# Designing an antibody Fv against a YlxP-like protein

The target is the YlxP-like protein of *Halarsenatibacter silvermanii*: MRVAAMRMEFFLPGVTSLKEKRMLLQSFKDKVDNDFNVSVSEVENQDLWQRSVIGVASVSSDKNQLEKIFSAIIQRADETHGMELIDRKVNYY

The starting Fv, numbered sequentially along each chain: VH: EVQLVESGGGLVQPGGSLRLSCAASGLTISDPQMRWVRQAPGKGLEWVSLILLSGKGIYADSVKGRFIISRHNSKNILYLQMNSLRAEDTAVYFCARNRGGLFLDVWGQGTAVTVSA VL: DIQLTQSPSFLSASVGDRVTITCRASQGISDFFAWYQQKPGRAPKLLIYAASKLHSGVPSRFSGSGSGTVFTLTISSLQPEDFATYYCQQYLSIRTTFGQGTKLEIK

The two are predicted to dock like this:
């Protein structure tokens, strides 16, 4: 059994309110949750408009599968308008 | 041991071009965000450009449309193509690694660019 | 853009002194704030990140404090090697900005 967790840090250049931020993040989280077998949540900077940290976790029998899943999520984040991925860190267990 | 080494600086006339390189060792240039920061003689620090994880370049207003940041992942080299150079672009140019979301924990020693007629 | 203003611009002090440098932001930046040291002819070196966290290898006589709009760097007992220019940085935005610098001279 292999477990992985990813910390994704975002900058949100066009957001002007917490409501606008949360709508954007919810859309991203929903797409990730629908397309991948992962847990996804905002874990830091909940009270800031301009910044967010999203945590992603998953389990598989195979580390390569986890790498493929997380690479696909990173690509999805890079394609998401209104959010700029500025850092990411993955830990495997 | 993490190290960044800039090269490609020199003397150039206004309107000319230069390409700066930043060779990285001990880190993977595609993993963290990378920046170019410059310092004019006797002046403070000025952010020039950032390359995002996606490869997208973000630029300070003073250089937008003239400078292009890029990287070659397999060579582990960051580039700054500087076009239409002006006297106010005269500076030492540093490449630097963003860490923990945009503070700069590793800096190169810089390469000097002089734009003079 | 978020402007950072450092005070003082110049500081002269003796070895062993406690010195404090202040940086003020034009708007709230939470703790997305860093301090750098730069010696003549050298690249800047990170001292403090997240307003108060000491970077690896930095002597414990350096400390940072503050949040929001006002931040301080303190050197508790000034050493001869601390002669340098100090810069603050906000990194709340991708469009990061630096303070104008504080030159510290040792008497």
């Amino acid at each position: 059994m292999r477990v992985a967790a990813m910390r994704m840090e975002f900058f949100l250049p066009g957001v002007t309110s917490l409501k606008e931020k949360r709508m954007l993040l919810q859309s991203f989280k929903d797409k990730v949750d629908n397309d991948f077998n992962v847990s996804v949540s905002e874990v830091e900077n909940q009270d800031l408009w301009q910044r967010s940290v999203i945590g992603v976790a998953s389990v598989s029998s195979d580390k390569n599968q986890l790498e493929k899943i997380f690479s696909a999520i990173i690509q999805r984040a890079d394609e998401t308008h209104g959010m700029e991925l500025i850092d990411r860190k993955v830990n495997y267990y | 041991e993490v190290q960044l080494v800039e090269s490609g600086g020199g003397l150039v006339q206004p309107g000319g071009s230069l390409r700066l390189s930043c060779a990285a060792s001990g880190l993977t240039i595609s993993d963290p965000q990378m920046r170019w920061v410059r310092q004019a003689p006797g002046k403070g620090l000025e952010w020039v450009s950032l390359i995002l994880l996606s490869g997208k370049g973000i630029y300070a207003d003073s250089v937008k449309g003239r400078f292009i940041i890029s990287r070659h992942n397999s060579k582990n080299i960051l580039y700054l193509q500087m076009n239409s150079l002006r006297a106010e672009d005269t500076a030492v140019y540093f490449c630097a690694r963003n860490r923990g979301g945009l503070f700069l924990d590793v800096w190169g020693q810089g390469t000097a660019v002089t734009v003079s007629a | 853009d978020i402007q950072l203003t450092q005070s003082p611009s110049f500081l002269s002090a003796s070895v062993g002194d406690r010195v404090t440098i202040t940086c003020r932001a034009s708007q709230g930046i939470s703790d997305f704030f860093a301090w750098y040291q730069q010696k003549p002819g050298r690249a800047p070196k990170l001292l403090i990140y997240a307003a108060s966290k000491l970077h690896s290898g930095v002597p414990s006589r350096f400390s940072g404090s503050g949040s929001g709009t006002v931040f301080t760097l303190t050197i508790s007992s000034l050493q001869p090697e601390d002669f340098a220019t100090y810069y603050c940085q906000q990194y709340l935005s991708i469009r990061t900005t630096f303070g104008q610098g504080t030159k510290l001279e040792i008497k």

Every structure and outcome here comes from computed predictions, not measurements.

## Mutant 1

Is the heavy L53→F mutant predicted to bind more strongly than the starting design?

No, about equally, so the start remains the incumbent, the best design so far. Leucine lies against target L85 and D87, phenylalanine against I86 and D87, and heavy D31 loses its salt bridge to target R88. The larger ring seems to rearrange contacts without adding value.

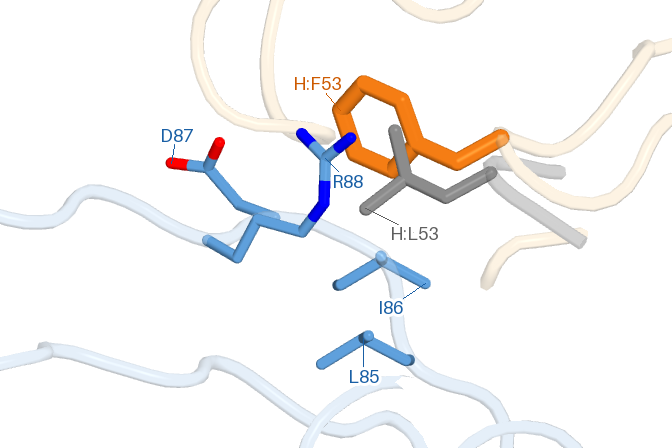
Heavy L53→F beside target L85, I86, D87 and R88, with the old side chain gray, the new one orange and the target blue. These views use one predicted model apiece and draw its polar contacts as dashes; a bond that most other predictions lack is treated as absent in the text.

## Mutant 2

How would binding shift with heavy Q33→V?

It is predicted to strengthen, and this mutant becomes the incumbent. Valine gives up glutamine's hydrogen bonds to the backbone of target L85 and I86 but still touches I86. Heavy L53 now reaches I86 too, while light I94 leaves target E84 and I86. A compact nonpolar group may suit this hydrophobic spot better than an amide.

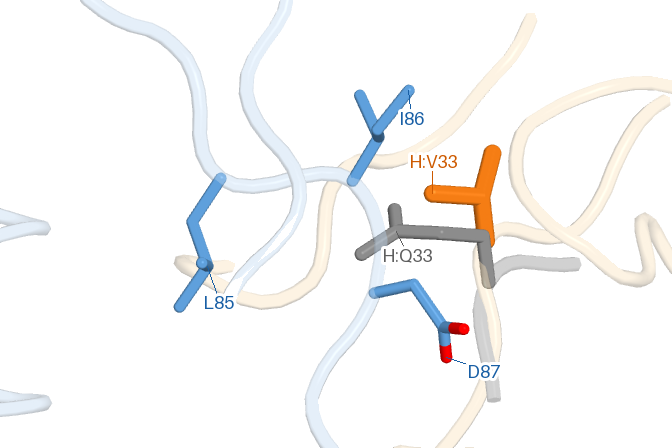
Heavy Q33→V beside target L85, I86 and D87.

## Mutant 3

Is heavy L52→I + heavy G101→S + light Y91→F + light S93→T harmful or helpful?

Very harmful, by prediction. Heavy I52 still meets target E84, and the backbones of heavy S101 and light F91 hydrogen-bond to target R51. However, light T93 has no stable contact, heavy S54 leaves target D78, and light L92 stops packing against target Q50. No single swap can be blamed.

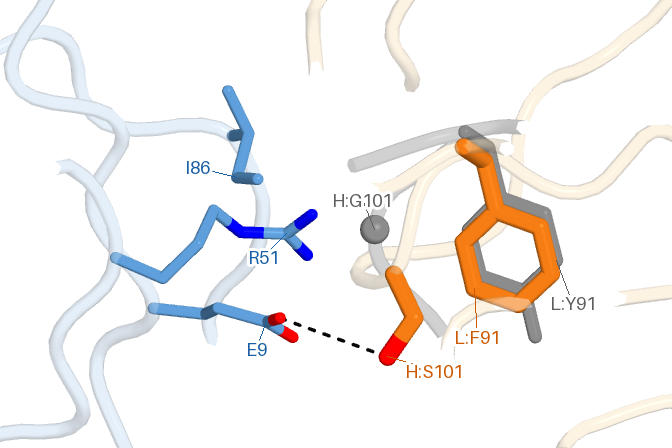
Heavy G101→S and light Y91→F near target E9, R51 and I86.

## Mutant 4

Does heavy D31→N + heavy L52→V + light Y91→D + light S93→R affect binding?

It seems to: predicted binding weakens sharply, and no reliable complex emerges. The swaps remove the charge pairing with target R88, shorten the side chain against target E84 and put new charges near target R51 and F11. Any of these could contribute.

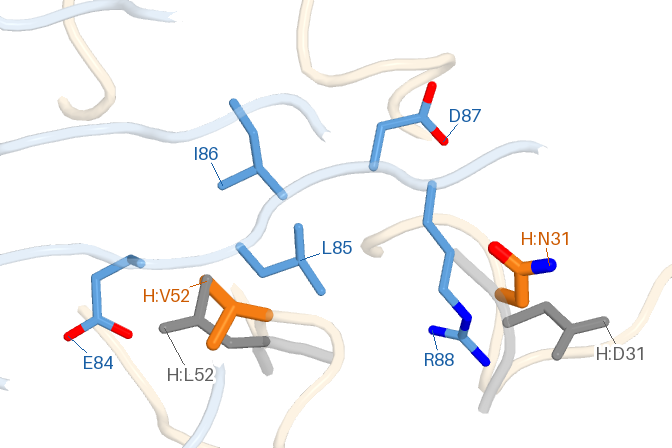
Heavy L52→V and D31→N near target residues E84 to R88.

## Mutant 5

What does light I94→M do to affinity?

Predicted affinity decreases. Both side chains rest against target F11, so the contacts do not explain the loss. Flexible methionine may cost more to hold in place than a branched residue.

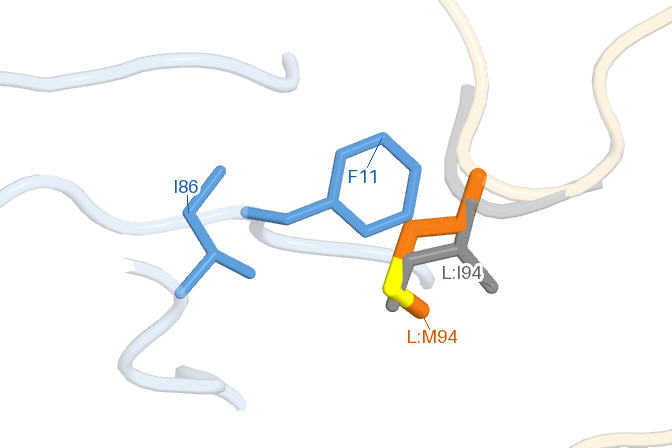
Light I94→M near target F11 and I86.

## Mutant 6

What is the net effect of light F32→W?

A large predicted loss in binding. Tryptophan keeps phenylalanine's contacts with target L48 and R51 and adds N45, but light L92 no longer packs against target Q50. The bulkier ring may disturb the neighbouring fit.

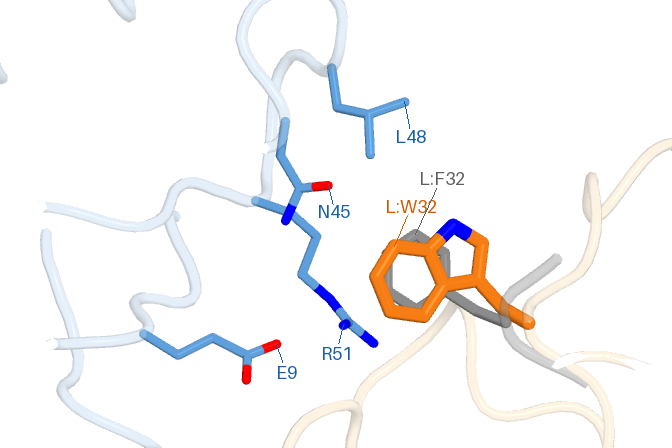
Light F32→W near target E9, N45, L48 and R51.

## Mutant 7

Does heavy S30→D + heavy L53→E + light F32→L + light S93→R give a stronger binder than the incumbent?

No, it is predicted to be far weaker, with no dependable placement on the target. Heavy E53 brings a negative charge where leucine covered target L85, I86 and acidic D87, and light L32 lacks the ring that met target L48 and R51. Both are plausible causes, though neither is isolated.

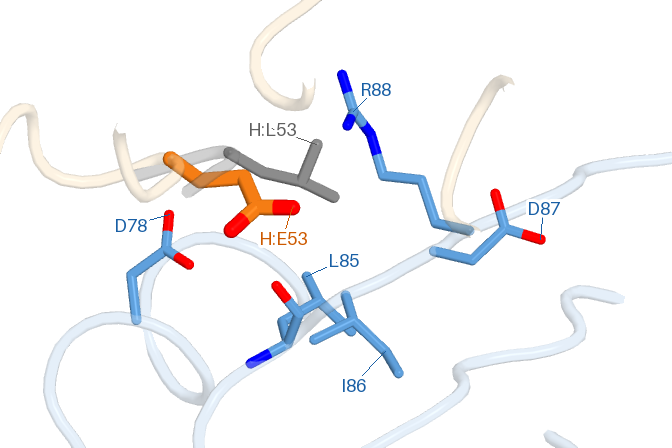
Heavy L53→E, laid onto the earlier design's pose, near target D78 and L85 to R88.

## Mutant 8

How would binding shift with heavy L53→F + heavy S54→G + light Y91→N + light S93→M?

It would likely weaken. Heavy F53 extends to target R88, light M93 meets target F11 and Q50, and light N91 keeps the backbone bond to target R51. Heavy G54, however, only grazes target D78. As heavy L53→F was neutral earlier, suspicion leans toward the other swaps.

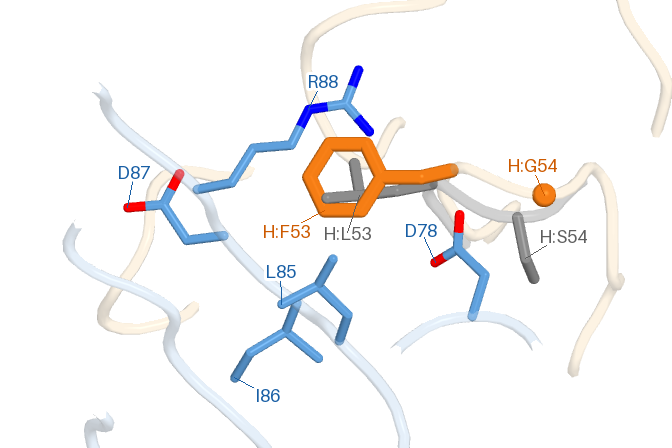
Heavy L53→F and S54→G near target D78 and L85 to R88.

## Mutant 9

Is light S93→D harmful or helpful?

Helpful, by prediction, and it joins the incumbent. Serine only brushes target F11, whereas aspartate sits against it. Closer contact may help, but no salt bridge appears, so the role of the charge is unexplained.

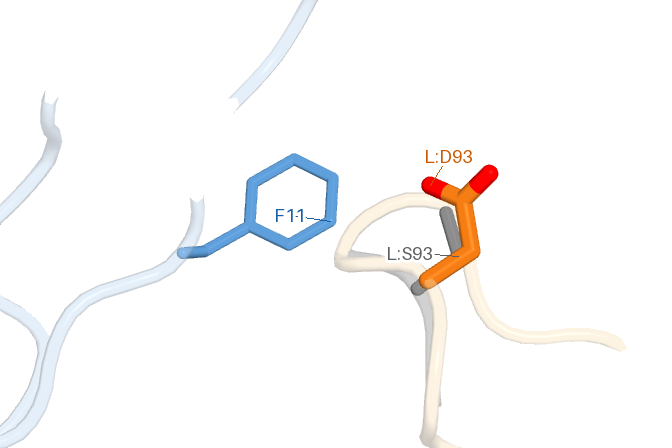
Light S93→D beside target F11.

## Mutant 10

Does heavy G100→E + heavy G101→S + light L92→Y + light I94→T affect binding?

It seems to: predicted binding improves, and all four swaps are carried forward. Light Y92 keeps leucine's contacts, adds packing against target R51 and hydrogen-bonds to the backbone of target Q50. Heavy S101 retains the backbone bond to R51 and adds hydrogen bonds to target E9. Light T94 stays on target F11 and hydrogen-bonds to target E84.

These gains apparently outweigh two drawbacks: heavy E100 presses against like-charged target D87, and heavy K56 loses its salt bridge to E84. This mutant alone cannot apportion the credit.

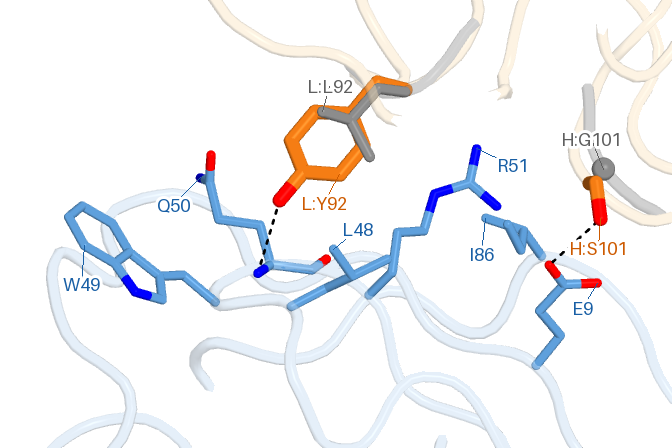
Light L92→Y and heavy G101→S near target E9, Q50 and R51.

## Mutant 11

What does heavy D31→E do to affinity?

No discernible change is predicted, and the incumbent stays. By now aspartate only skims target R88, and glutamate makes no lasting contact, so there seems little to lose.

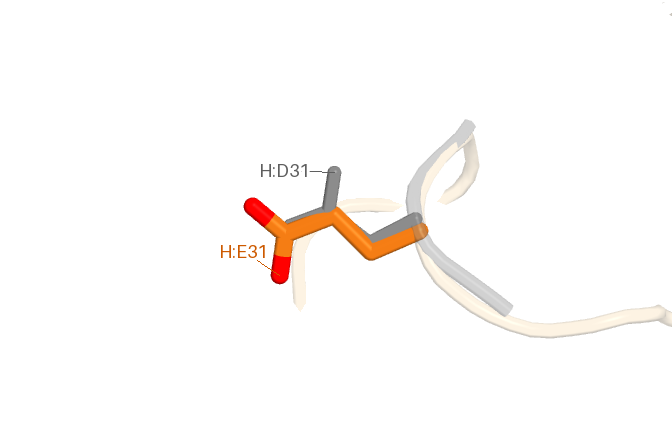
Heavy D31→E, with no target residue close enough to draw.

## Mutant 12

What is the net effect of light Y92→F?

A predicted loss in binding. The ring still lies against target Q50 and R51, and the backbone bond to R51 survives, but the hydrogen bond to Q50's backbone disappears. Since only the hydroxyl is removed, that bond probably matters.

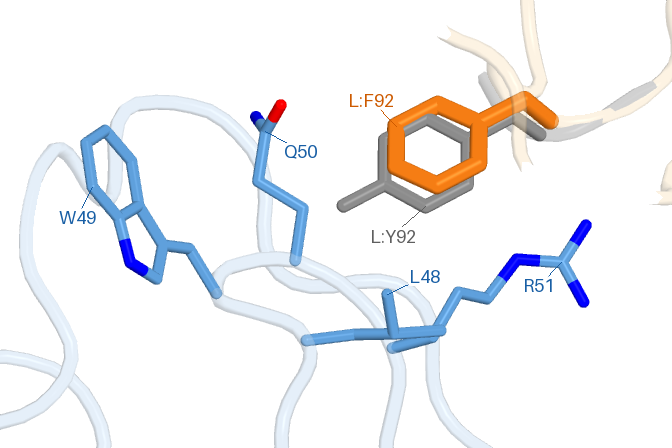
Light Y92→F beside target L48, W49, Q50 and R51.

## Mutant 13

Does heavy L52→R + heavy L53→G + heavy I58→V + light D93→T give a stronger binder than the incumbent?

No, predicted binding is far weaker, and the complex cannot be modelled with confidence. Glycine removes the side chain spanning target L85 to R88, and the other swaps alter contacts with target E84 and F11. Lost packing is a reasonable, unproven explanation.

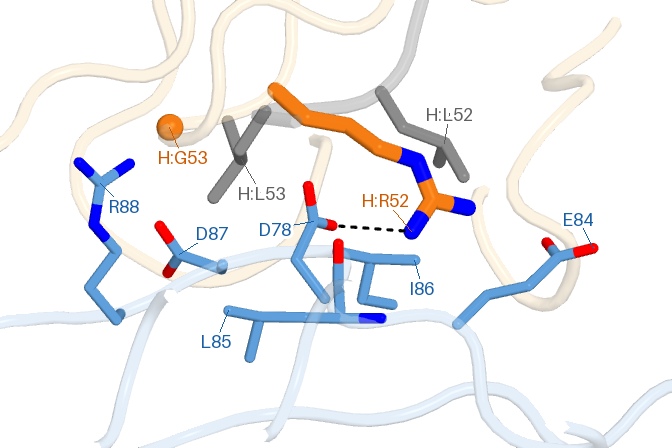
Heavy L52→R and L53→G near target D78 and E84 to R88.

## Mutant 14

How would binding shift with light H55→Q?

It would probably not shift, so the swap is dropped. Neither residue makes sustained contact with the target.

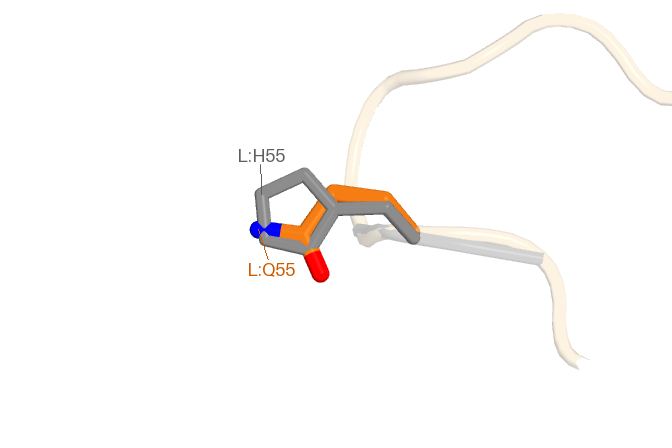
Light H55→Q, with no target residue within drawing range.

## Mutant 15

Is heavy I58→R + heavy E100→S + heavy S101→G + light Y92→L harmful or helpful?

Harmful, by prediction. Heavy R58 gains a salt bridge to target E84, and heavy S100 replaces the like-charge contact with hydrogen bonds to target R7, E9 and D87. But heavy G101 loses the side-chain bond to E9, light T94 loses its bond to E84, and light L92 gives up the bond to target Q50 and the packing against target R51. These losses appear to dominate.

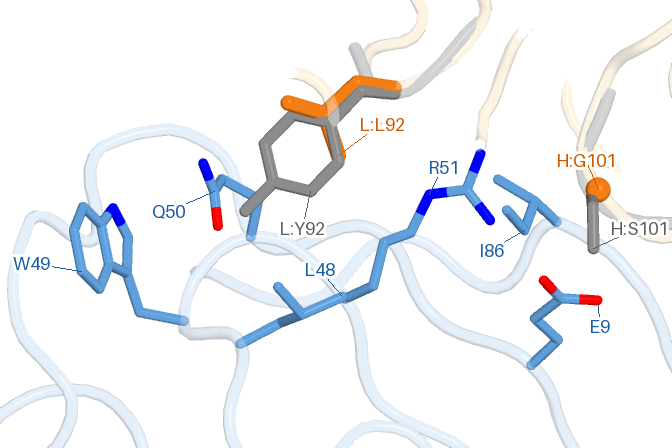
Light Y92→L and heavy S101→G near target E9, Q50 and R51.

## Mutant 16

Does light Y92→A affect binding?

It seems to: predicted binding weakens. Alanine keeps only the backbone bond to target R51, and heavy L53 slips off target I86. As with phenylalanine, the hydroxyl's bond to target Q50 is gone, and here the ring packing goes too.

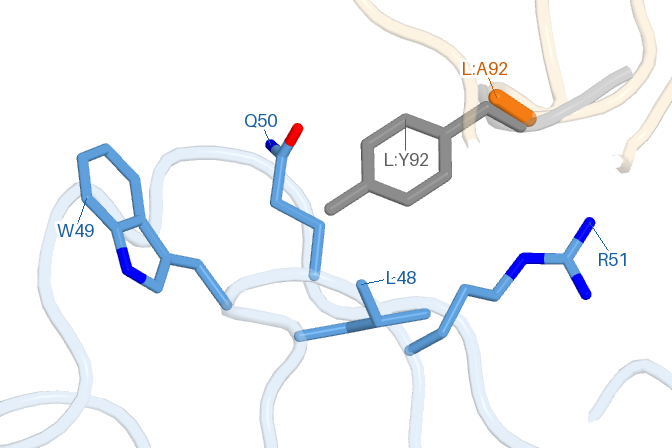
Light Y92→A beside target L48, W49, Q50 and R51.

## The resulting design

Mutant 10 is the best overall, with a confidently modelled interface and far stronger predicted binding than the start. It carries heavy Q33→V + heavy G100→E + heavy G101→S + light L92→Y + light S93→D + light I94→T.

Its sequence is: VH: EVQLVESGGGLVQPGGSLRLSCAASGLTISDPVMRWVRQAPGKGLEWVSLILLSGKGIYADSVKGRFIISRHNSKNILYLQMNSLRAEDTAVYFCARNRESLFLDVWGQGTAVTVSA VL: DIQLTQSPSFLSASVGDRVTITCRASQGISDFFAWYQQKPGRAPKLLIYAASKLHSGVPSRFSGSGSGTVFTLTISSLQPEDFATYYCQQYYDTRTTFGQGTKLEIK

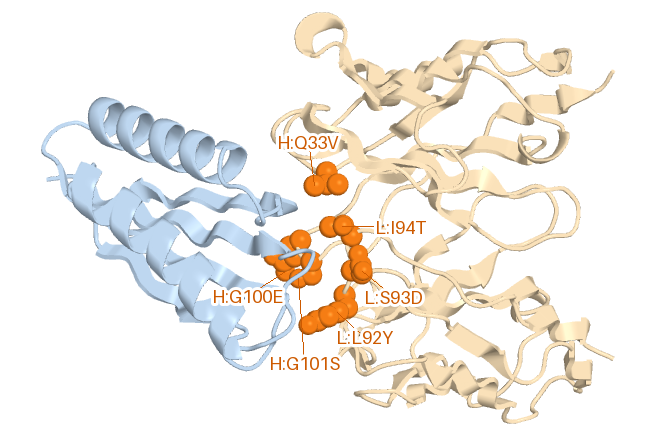
The whole final complex, with the target pale blue, the binder pale orange and side chains that differ from the start as orange spheres.

## What this target wants

Along the target strand from E84 to R88, the predictions favor nonpolar packing: heavy V33 and L102 on I86, heavy L53 across L85 to R88, and heavy L52 and I58 on E84. At target L48, Q50 and R51, they favor phenylalanine at light 32, backbone bonds to R51, and tyrosine at light 92 for its hydroxyl.

Near target F11, they favor aspartate at light 93. Small hydroxyl residues at light 94 and heavy 101 reach target E84 and E9, though their benefit is never isolated, nor is that of heavy E100.

The predictions argue against tryptophan at light 32, methionine at light 94 and giving up light Y92. Swaps at heavy 52 or light 91 appear only in losing combinations and deserve caution. Added contacts, even salt bridges, do not ensure a predicted gain when existing ones are lost.